# Changing a minibinder against a shikimate dehydrogenase domain protein

The target is a shikimate dehydrogenase substrate binding N-terminal domain-containing protein from Campylobacterales.

Target sequence: MRRMQRPVQLGRRGKNLPPLPARRRRSDGIMGVEFMMNNDNSITVETLLYGYIAENAHSSRFSAVSNKLFKESGVNAMIIPMNIRPDDVAFTISQMRSSKLSGAVIANEYQEEAYTLLDGATDAAKVQGYCDLIRIEEGKLIGDLITPSALERYADAFDEDVALMAATRYFYDLITEEKRQ

Starting binder: MIEVILASLKFFINLFDNFGGVPEELIEKFIEIVLEVTRKTSDPREILAKIKEKLFELIKEYFKKKQ

Predicted starting complex, target first:
């Protein structure tokens, strides 16, 4: 209900306040995801369900492209974008334990808080102190870091091709080193 | 396979967040890379390694052109 009609005549409409996120949007929540599952004929009991938890999950192509790739590669999985306000992150993540989700991908802005809510974590997430994936295993939240966080932060902070290629090589080495184990 | 797709795509999209978002042309090439690699093998570690190699070259060429 964002179109509050508050025509401020003095040209200051929001002075006050941030109206808005506060006023309007509810977080999408686990129950909403499960309702969509039950009303989608392409979802079966074997479909692995993931959430994408972000403040503005629908503004990213992440979920749409992921679902296109799952469908076209024959992977019976679906990821559902979940717009979650900062105040609702802890509740949403805690509700995952009793949900039908197999896990969730956590957007950058929430990864530190998500880590604090885990029942366990892989060494990759423990080393960094944040996670970008939560798996739900026997009712427990197990966090992981499936994308090299150093590479993401480096790409965010610097634009130089040489530095980016070095960071990309670092990511490649992490993957091949894990494969050697 | 699911986590390979999620990890690769999240990295790819996040990389371009500071450059005005991922160009549609690169998203289509990313999709082609994933589909081609996954058709050729079902070993998740081999799939991940091949996707990362091809994605590395795609990213390298994109930023080389931006210089």

Every structure and binding effect here is computed, not measured.

## 1. L6I and I31L

With L6I and I31L in place, predicted binding falls. In the parent sequence, Leu6 on helix 1 sits against the target's Phe62, Phe70 and Val105, while Ile31 on helix 2 meets its Val65, Lys68 and Leu69. The candidate has no reliable pose. Both swaps only move a branch point, so shape may matter here.

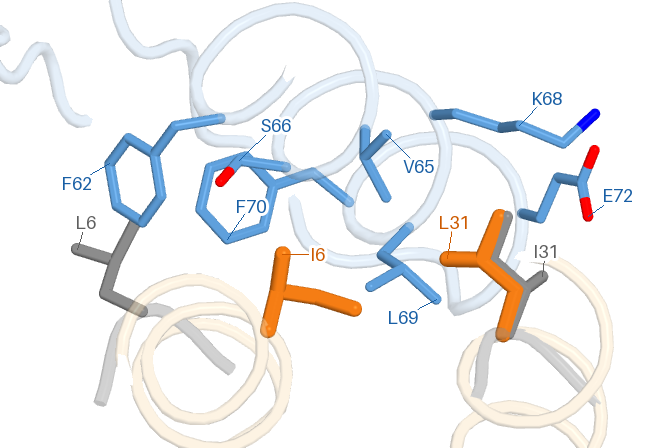
L6I and I31L overlaid on the parent's pose near target Phe62, Leu69 and Phe70, with old side chains gray, new ones orange and target residues blue. The close-ups each come from a single predicted structure, whose polar contacts are dashed; the discussion ignores those that don't recur across predictions.

## 2. K10Y and F30Q

K10Y and F30Q versus the parent sequence: the predicted advantage goes to the parent. Lys10 normally lies along the target's Phe62 and Val105, hydrogen-bonds to Asn108 and pairs with Glu152. Phe30 covers target Leu69. Losing either the charge or the hydrophobic cover could explain the uncertain docking.

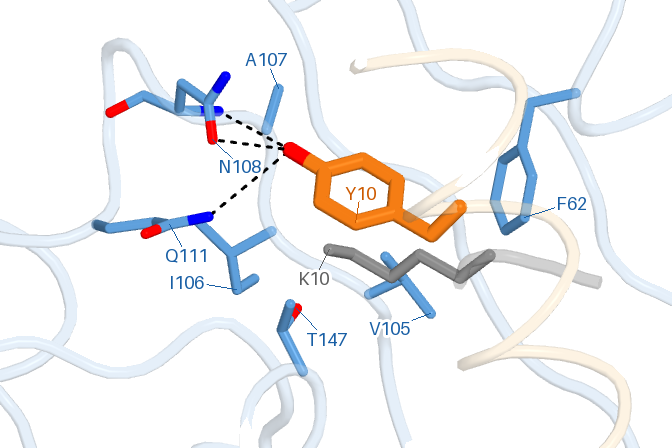
K10Y near target Phe62, Val105 and Asn108.

## 3. L9K and K10R

For L9K with K10R, the computed call is worse, and no dependable pose emerges. Leu9 nestles among the target's Phe62, Val65 and Ser66, where burying a lysine would probably be costly. Arg10 keeps its charge, but its own effect can't be separated out.

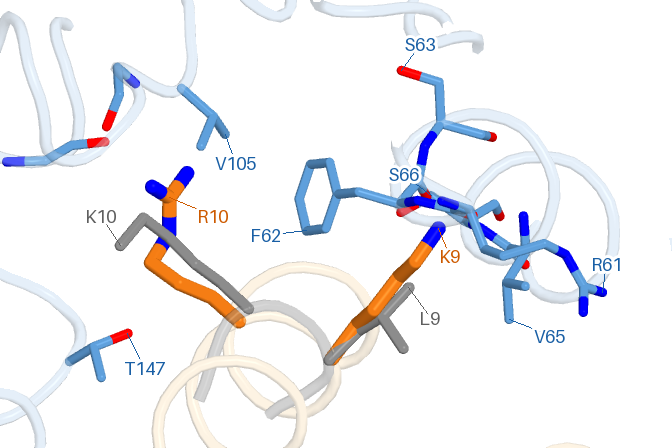
L9K and K10R overlaid on the parent's pose near target Phe62, Val65 and Val105.

## 4. E3G, E24I and F56L

Together, E3G, E24I and F56L are a predicted loss for binding. They remove the salt bridges from Glu3 to target Arg135 and from Glu24 to target Arg61, and shrink the helix 3 side chain touching target Thr168. Glycine may also loosen helix 1. The candidate's placement is unresolved.

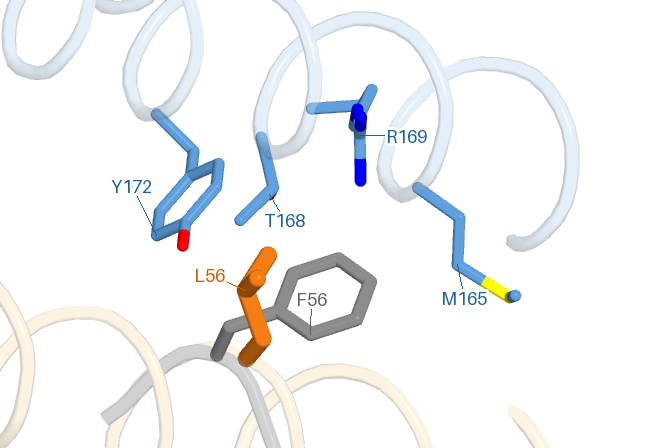
F56L overlaid on the parent's pose near target Thr168 and Tyr172.

## 5. I5V, L35R and F56R

With I5V, L35R and F56R, modelled binding weakens. Ile5 contacts the target's Leu69 and Phe70, and Leu35 its Leu69, Glu72 and Ser73. Trimming one hydrophobic side chain and replacing two with charges plausibly spoils the packing, though no trustworthy pose shows how.

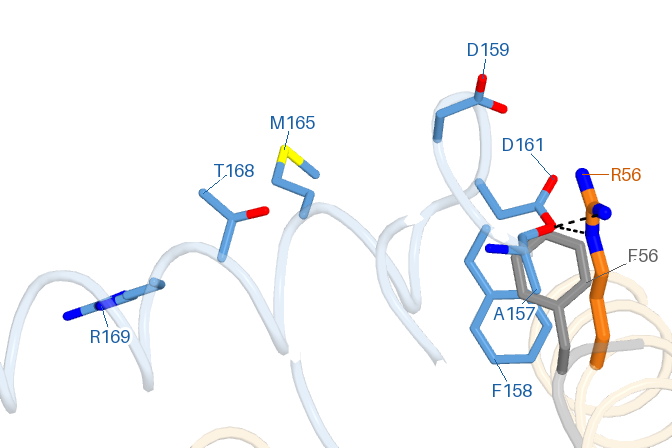
F56R near target Phe158, Met165 and Thr168.

## 6. L9Y and I31H

If L9Y and I31H are made, the binder is expected to bind worse. Both put polar rings where aliphatic side chains flank the target's Val65. The rings may fit poorly there, but the docking is too uncertain to tell.

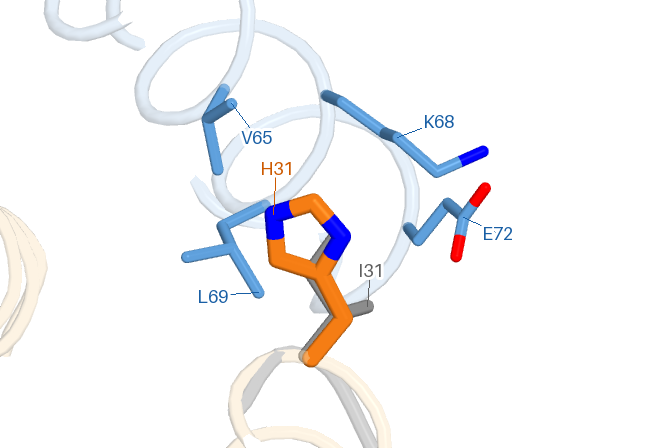
I31H overlaid on the parent's pose near target Val65, Lys68 and Leu69.

## 7. F11L and E24K

With F11L and E24K in place, predicted binding falls, and the pose is in doubt. Leucine offers target Leu151 less surface than Phe11 does, while Lys24 would face target Arg61 with a like charge. Either could be responsible.

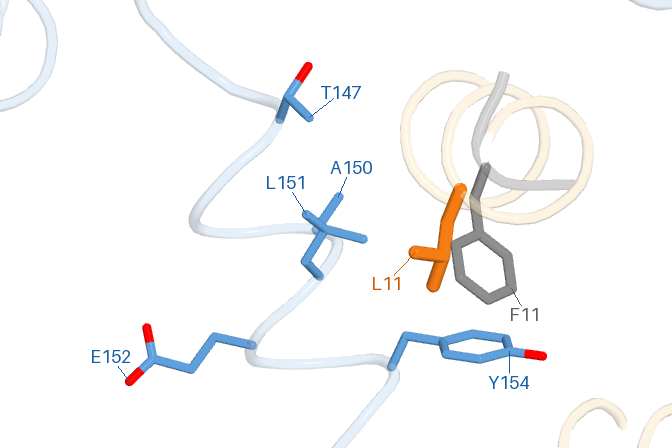
F11L near target Thr147 and Leu151.

## 8. L35A

L35A versus the parent sequence is a predicted tie. Alanine keeps the contact with target Glu72 but lets go of Leu69 and Ser73. The binder shifts, gaining hydrogen bonds from Thr38 to target Ser73 and from Val22's backbone to target Arg61, while Phe56 leaves target Thr168. These effects may cancel, and the starting sequence remains the parent.

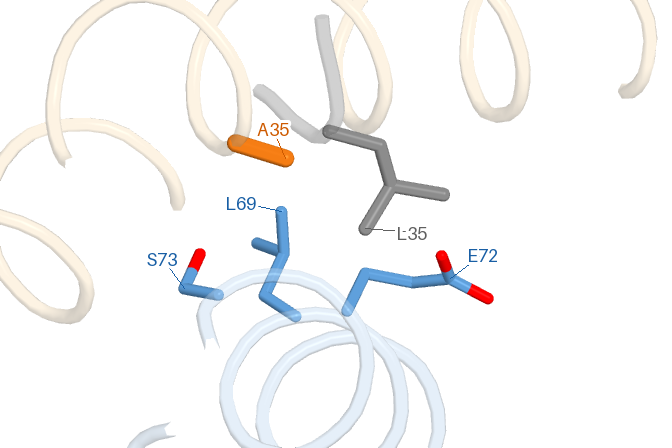
L35A near target Leu69, Glu72 and Ser73.

## 9. K52L

For K52L, the computed call is much better. On helix 3, leucine touches the same target residues as lysine, Phe171 and Ile175, but presumably suits them better because it brings no charge to a greasy surface. Lys10 also gains contact with target Thr147, and Phe11 with target Pro148. This candidate becomes the parent sequence.

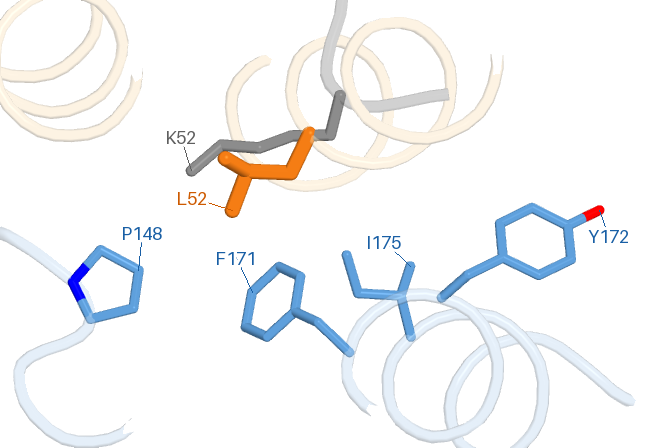
K52L near target Phe171 and Ile175.

## 10. L15I

L15I is binding-neutral in the prediction. Leu15 only grazes the target's Leu151 and Ala155, and isoleucine settles against Ala155. Such a peripheral site probably has little to gain from this swap, which is not kept.

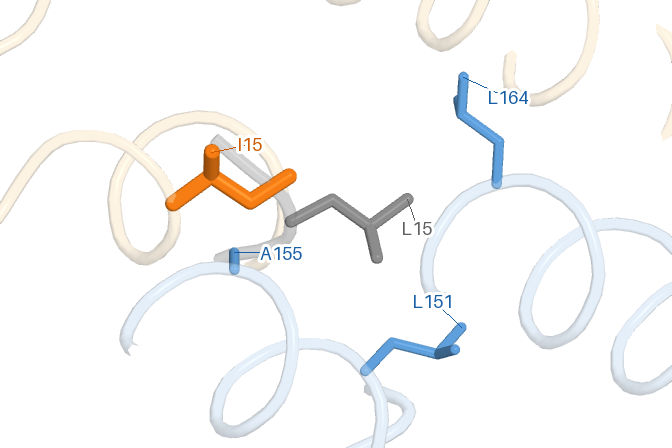
L15I near target Leu151 and Ala155.

## 11. K10R and F11K

With K10R and F11K, predicted binding weakens sharply, leaving no credible pose. Phe11 lies on the target's Pro148 and Leu151, nonpolar partners ill-suited to lysine. Arginine may also disturb Lys10's hydrogen bond to target Asn108, but again it isn't tested alone.

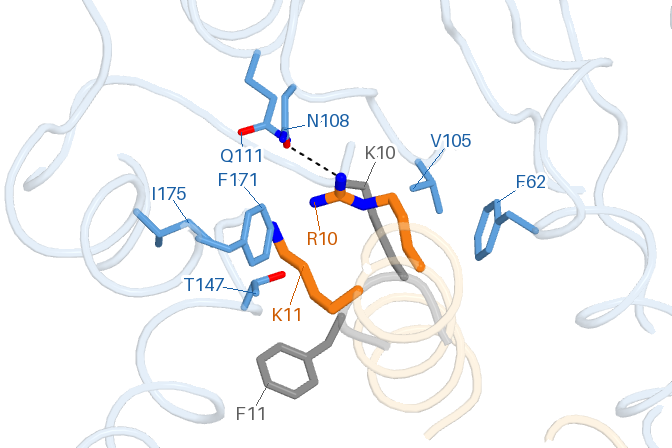
K10R and F11K near target Phe62, Asn108 and Phe171.

## 12. K10F, A49V and L52E

If K10F, A49V and L52E are made, the binder is expected to bind worse. Phe10 still meets the target's Phe62 and Val105 but cannot hydrogen-bond to Asn108, and Val49 finds no lasting partner. In a shifted pose, Glu52 trades target Phe171 and Ile175 for Ala150, Tyr154 and a salt bridge with Arg153. That bridge apparently doesn't repay what is lost.

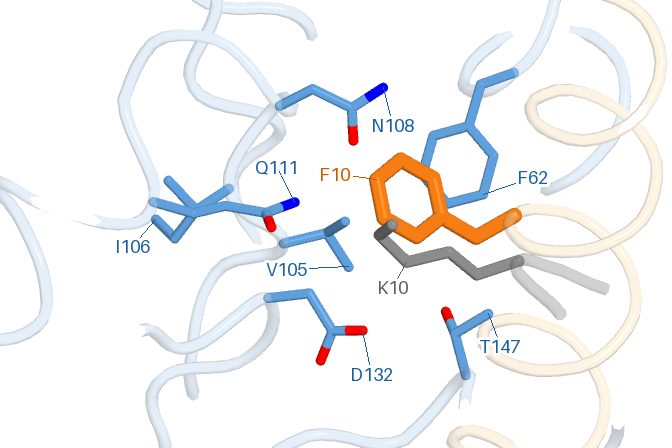
K10F near target Phe62, Val105 and Asp132.

## 13. A49E

With A49E in place, predicted binding falls. Ala49 just brushes target Ile175, whereas glutamate forms a salt bridge with target Arg153 and the binder moves. The contacts don't explain the drop, though an exposed ion pair often earns little.

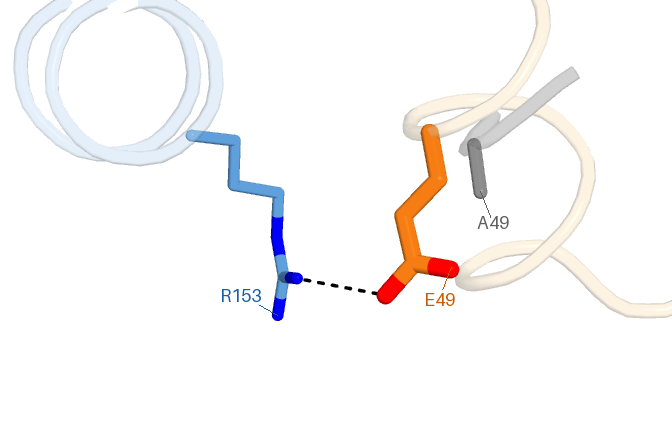
A49E beside target Arg153.

## 14. I2V, N14D and L35A

I2V, N14D and L35A versus the parent sequence: the predicted advantage goes to the candidate. Val2 keeps the target's Tyr50 and Phe70 but releases Leu48, Val75 and Ala77. Asp14 retains the hydrogen bond to target Asn108 and swaps Glu152 for Tyr172, also touching Thr176. Ala35 only skims the surface.

The binder repositions, with Ala7's backbone hydrogen-bonding to target Thr147, Phe11 reaching target Thr168 and Leu52 leaving target Phe171. L35A alone was neutral earlier, which hints at the other changes without isolating either. All three carry forward.

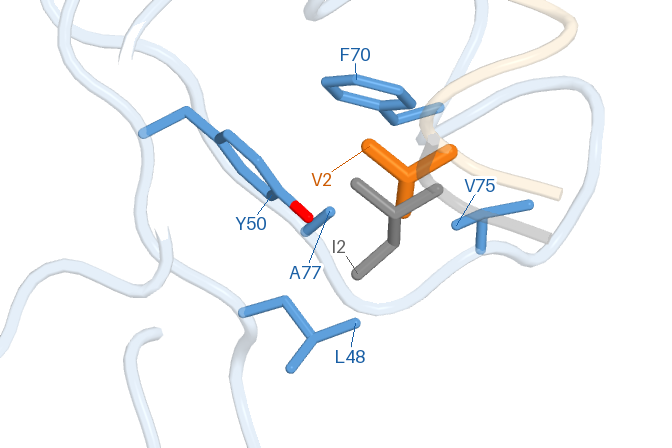
I2V near target Leu48, Tyr50 and Phe70.

## 15. E3L

For E3L, the computed call is much worse. Leucine keeps the contact with target Leu133, adds Tyr50 and removes a like charge near Asp144, but it forfeits the salt bridge with Arg135. Ala7's backbone hydrogen bond disappears too. The ion pair likely helps hold helix 1 in position.

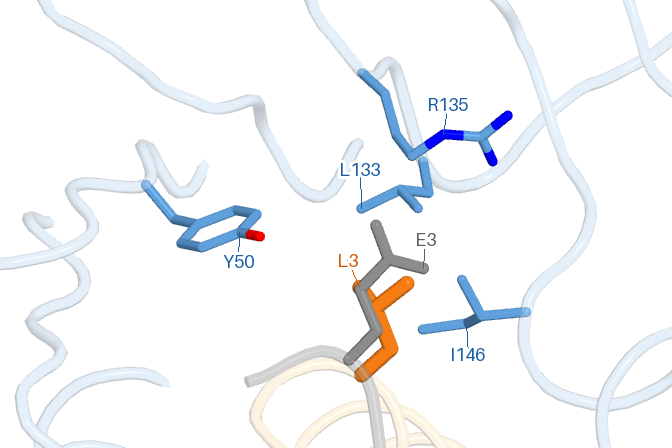
E3L near target Tyr50, Leu133 and Arg135.

## 16. L6F and I31W

L6F with I31W is a large predicted loss for binding. Phe6 adds the target's Tyr50 and Ile79 to leucine's partners, while Trp31 holds target Lys68 and Leu69 but loses Val65 and Glu72. Crowding at either site is plausible, though the contacts alone don't account for so large a drop.

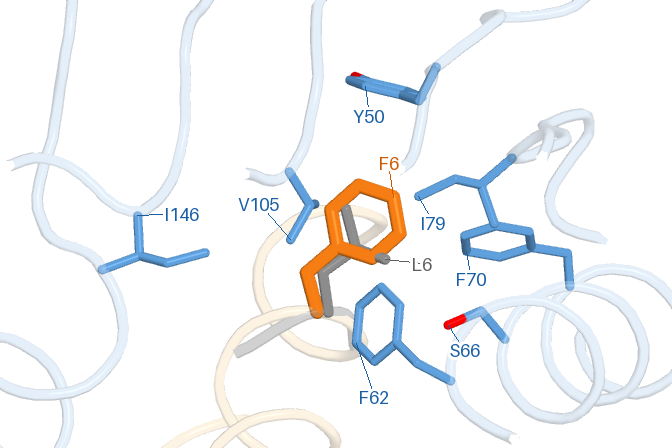
L6F near target Tyr50, Phe62, Phe70 and Ile79.

## 17. V4I and L52F

With V4I and L52F, predicted binding improves greatly. Leu52 by now rests on target Tyr154, and phenylalanine extends that contact to Ala150 and Leu151. The binder's Leu48 also reaches Tyr154. Position 4 has no consistent target contact before or after, so the ring's broader hydrophobic coverage is the likelier cause, although it isn't isolated. Both changes join the parent sequence.

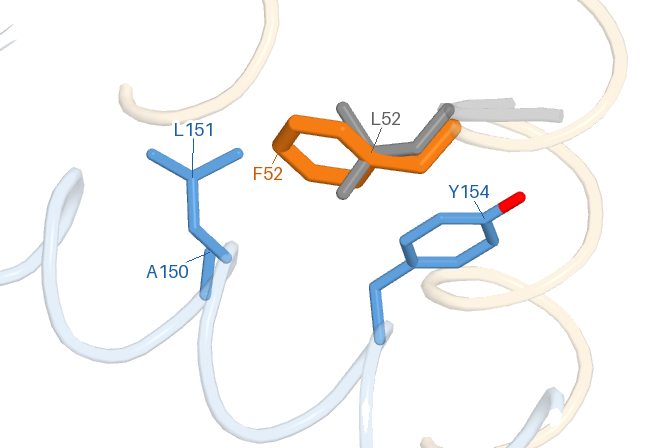
L52F near target Ala150, Leu151 and Tyr154.

## 18. F52W

If F52W is made, the binder is expected to bind about equally well. Tryptophan covers the same target residues, Ala150, Leu151 and Tyr154, while Phe11 loses target Leu151. The larger ring seems to add nothing, so Phe52 stays.

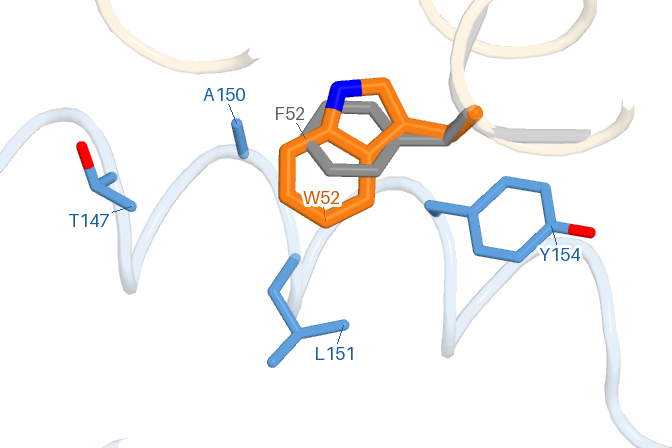
F52W near target Ala150, Leu151 and Tyr154.

## What the target wants

The best design is candidate 17, which carries I2V, V4I, N14D, L35A and L52F. It has a confidently modelled interface and is predicted to bind far better than the start.

Final binder: MVEIILASLKFFIDLFDNFGGVPEELIEKFIEIVAEVTRKTSDPREILAKIFEKLFELIKEYFKKKQ

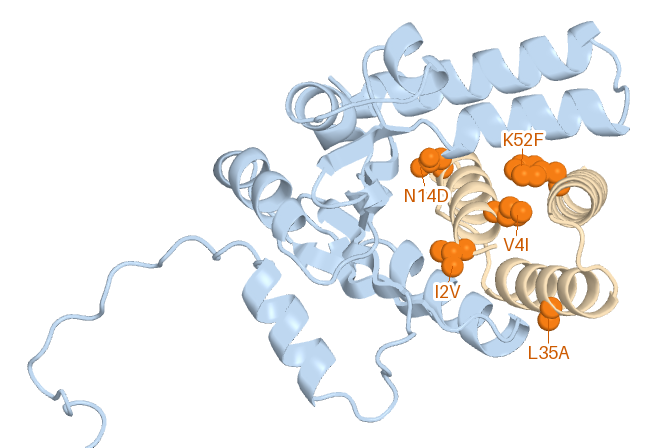
The final complex, with the target pale blue, the binder pale orange and the changed side chains as orange spheres.

The predictions favor aliphatic side chains at binder positions 5, 6, 9 and 31, against the target surface formed by Phe62, Val65, Leu69 and Phe70. Candidates with rings or charges there fare worse, though always with several changes at once. Small residues suffice at positions 2 and 35. Position 52 prefers a hydrophobic residue, with phenylalanine or tryptophan against target Ala150, Leu151 and Tyr154, and the binder's Phe11 and Phe56 cover the neighboring surface around target Thr168.

Among polar contacts, the clearest case is for keeping Glu3 opposite target Arg135. The best design also holds Lys10 and Asp14 at target Asn108, Asp14 at Tyr172, and Glu24 at Arg61. The predictions argue against charge on the hydrophobic patches, against glutamate at position 49, and against assuming that extra bulk or another salt bridge will help.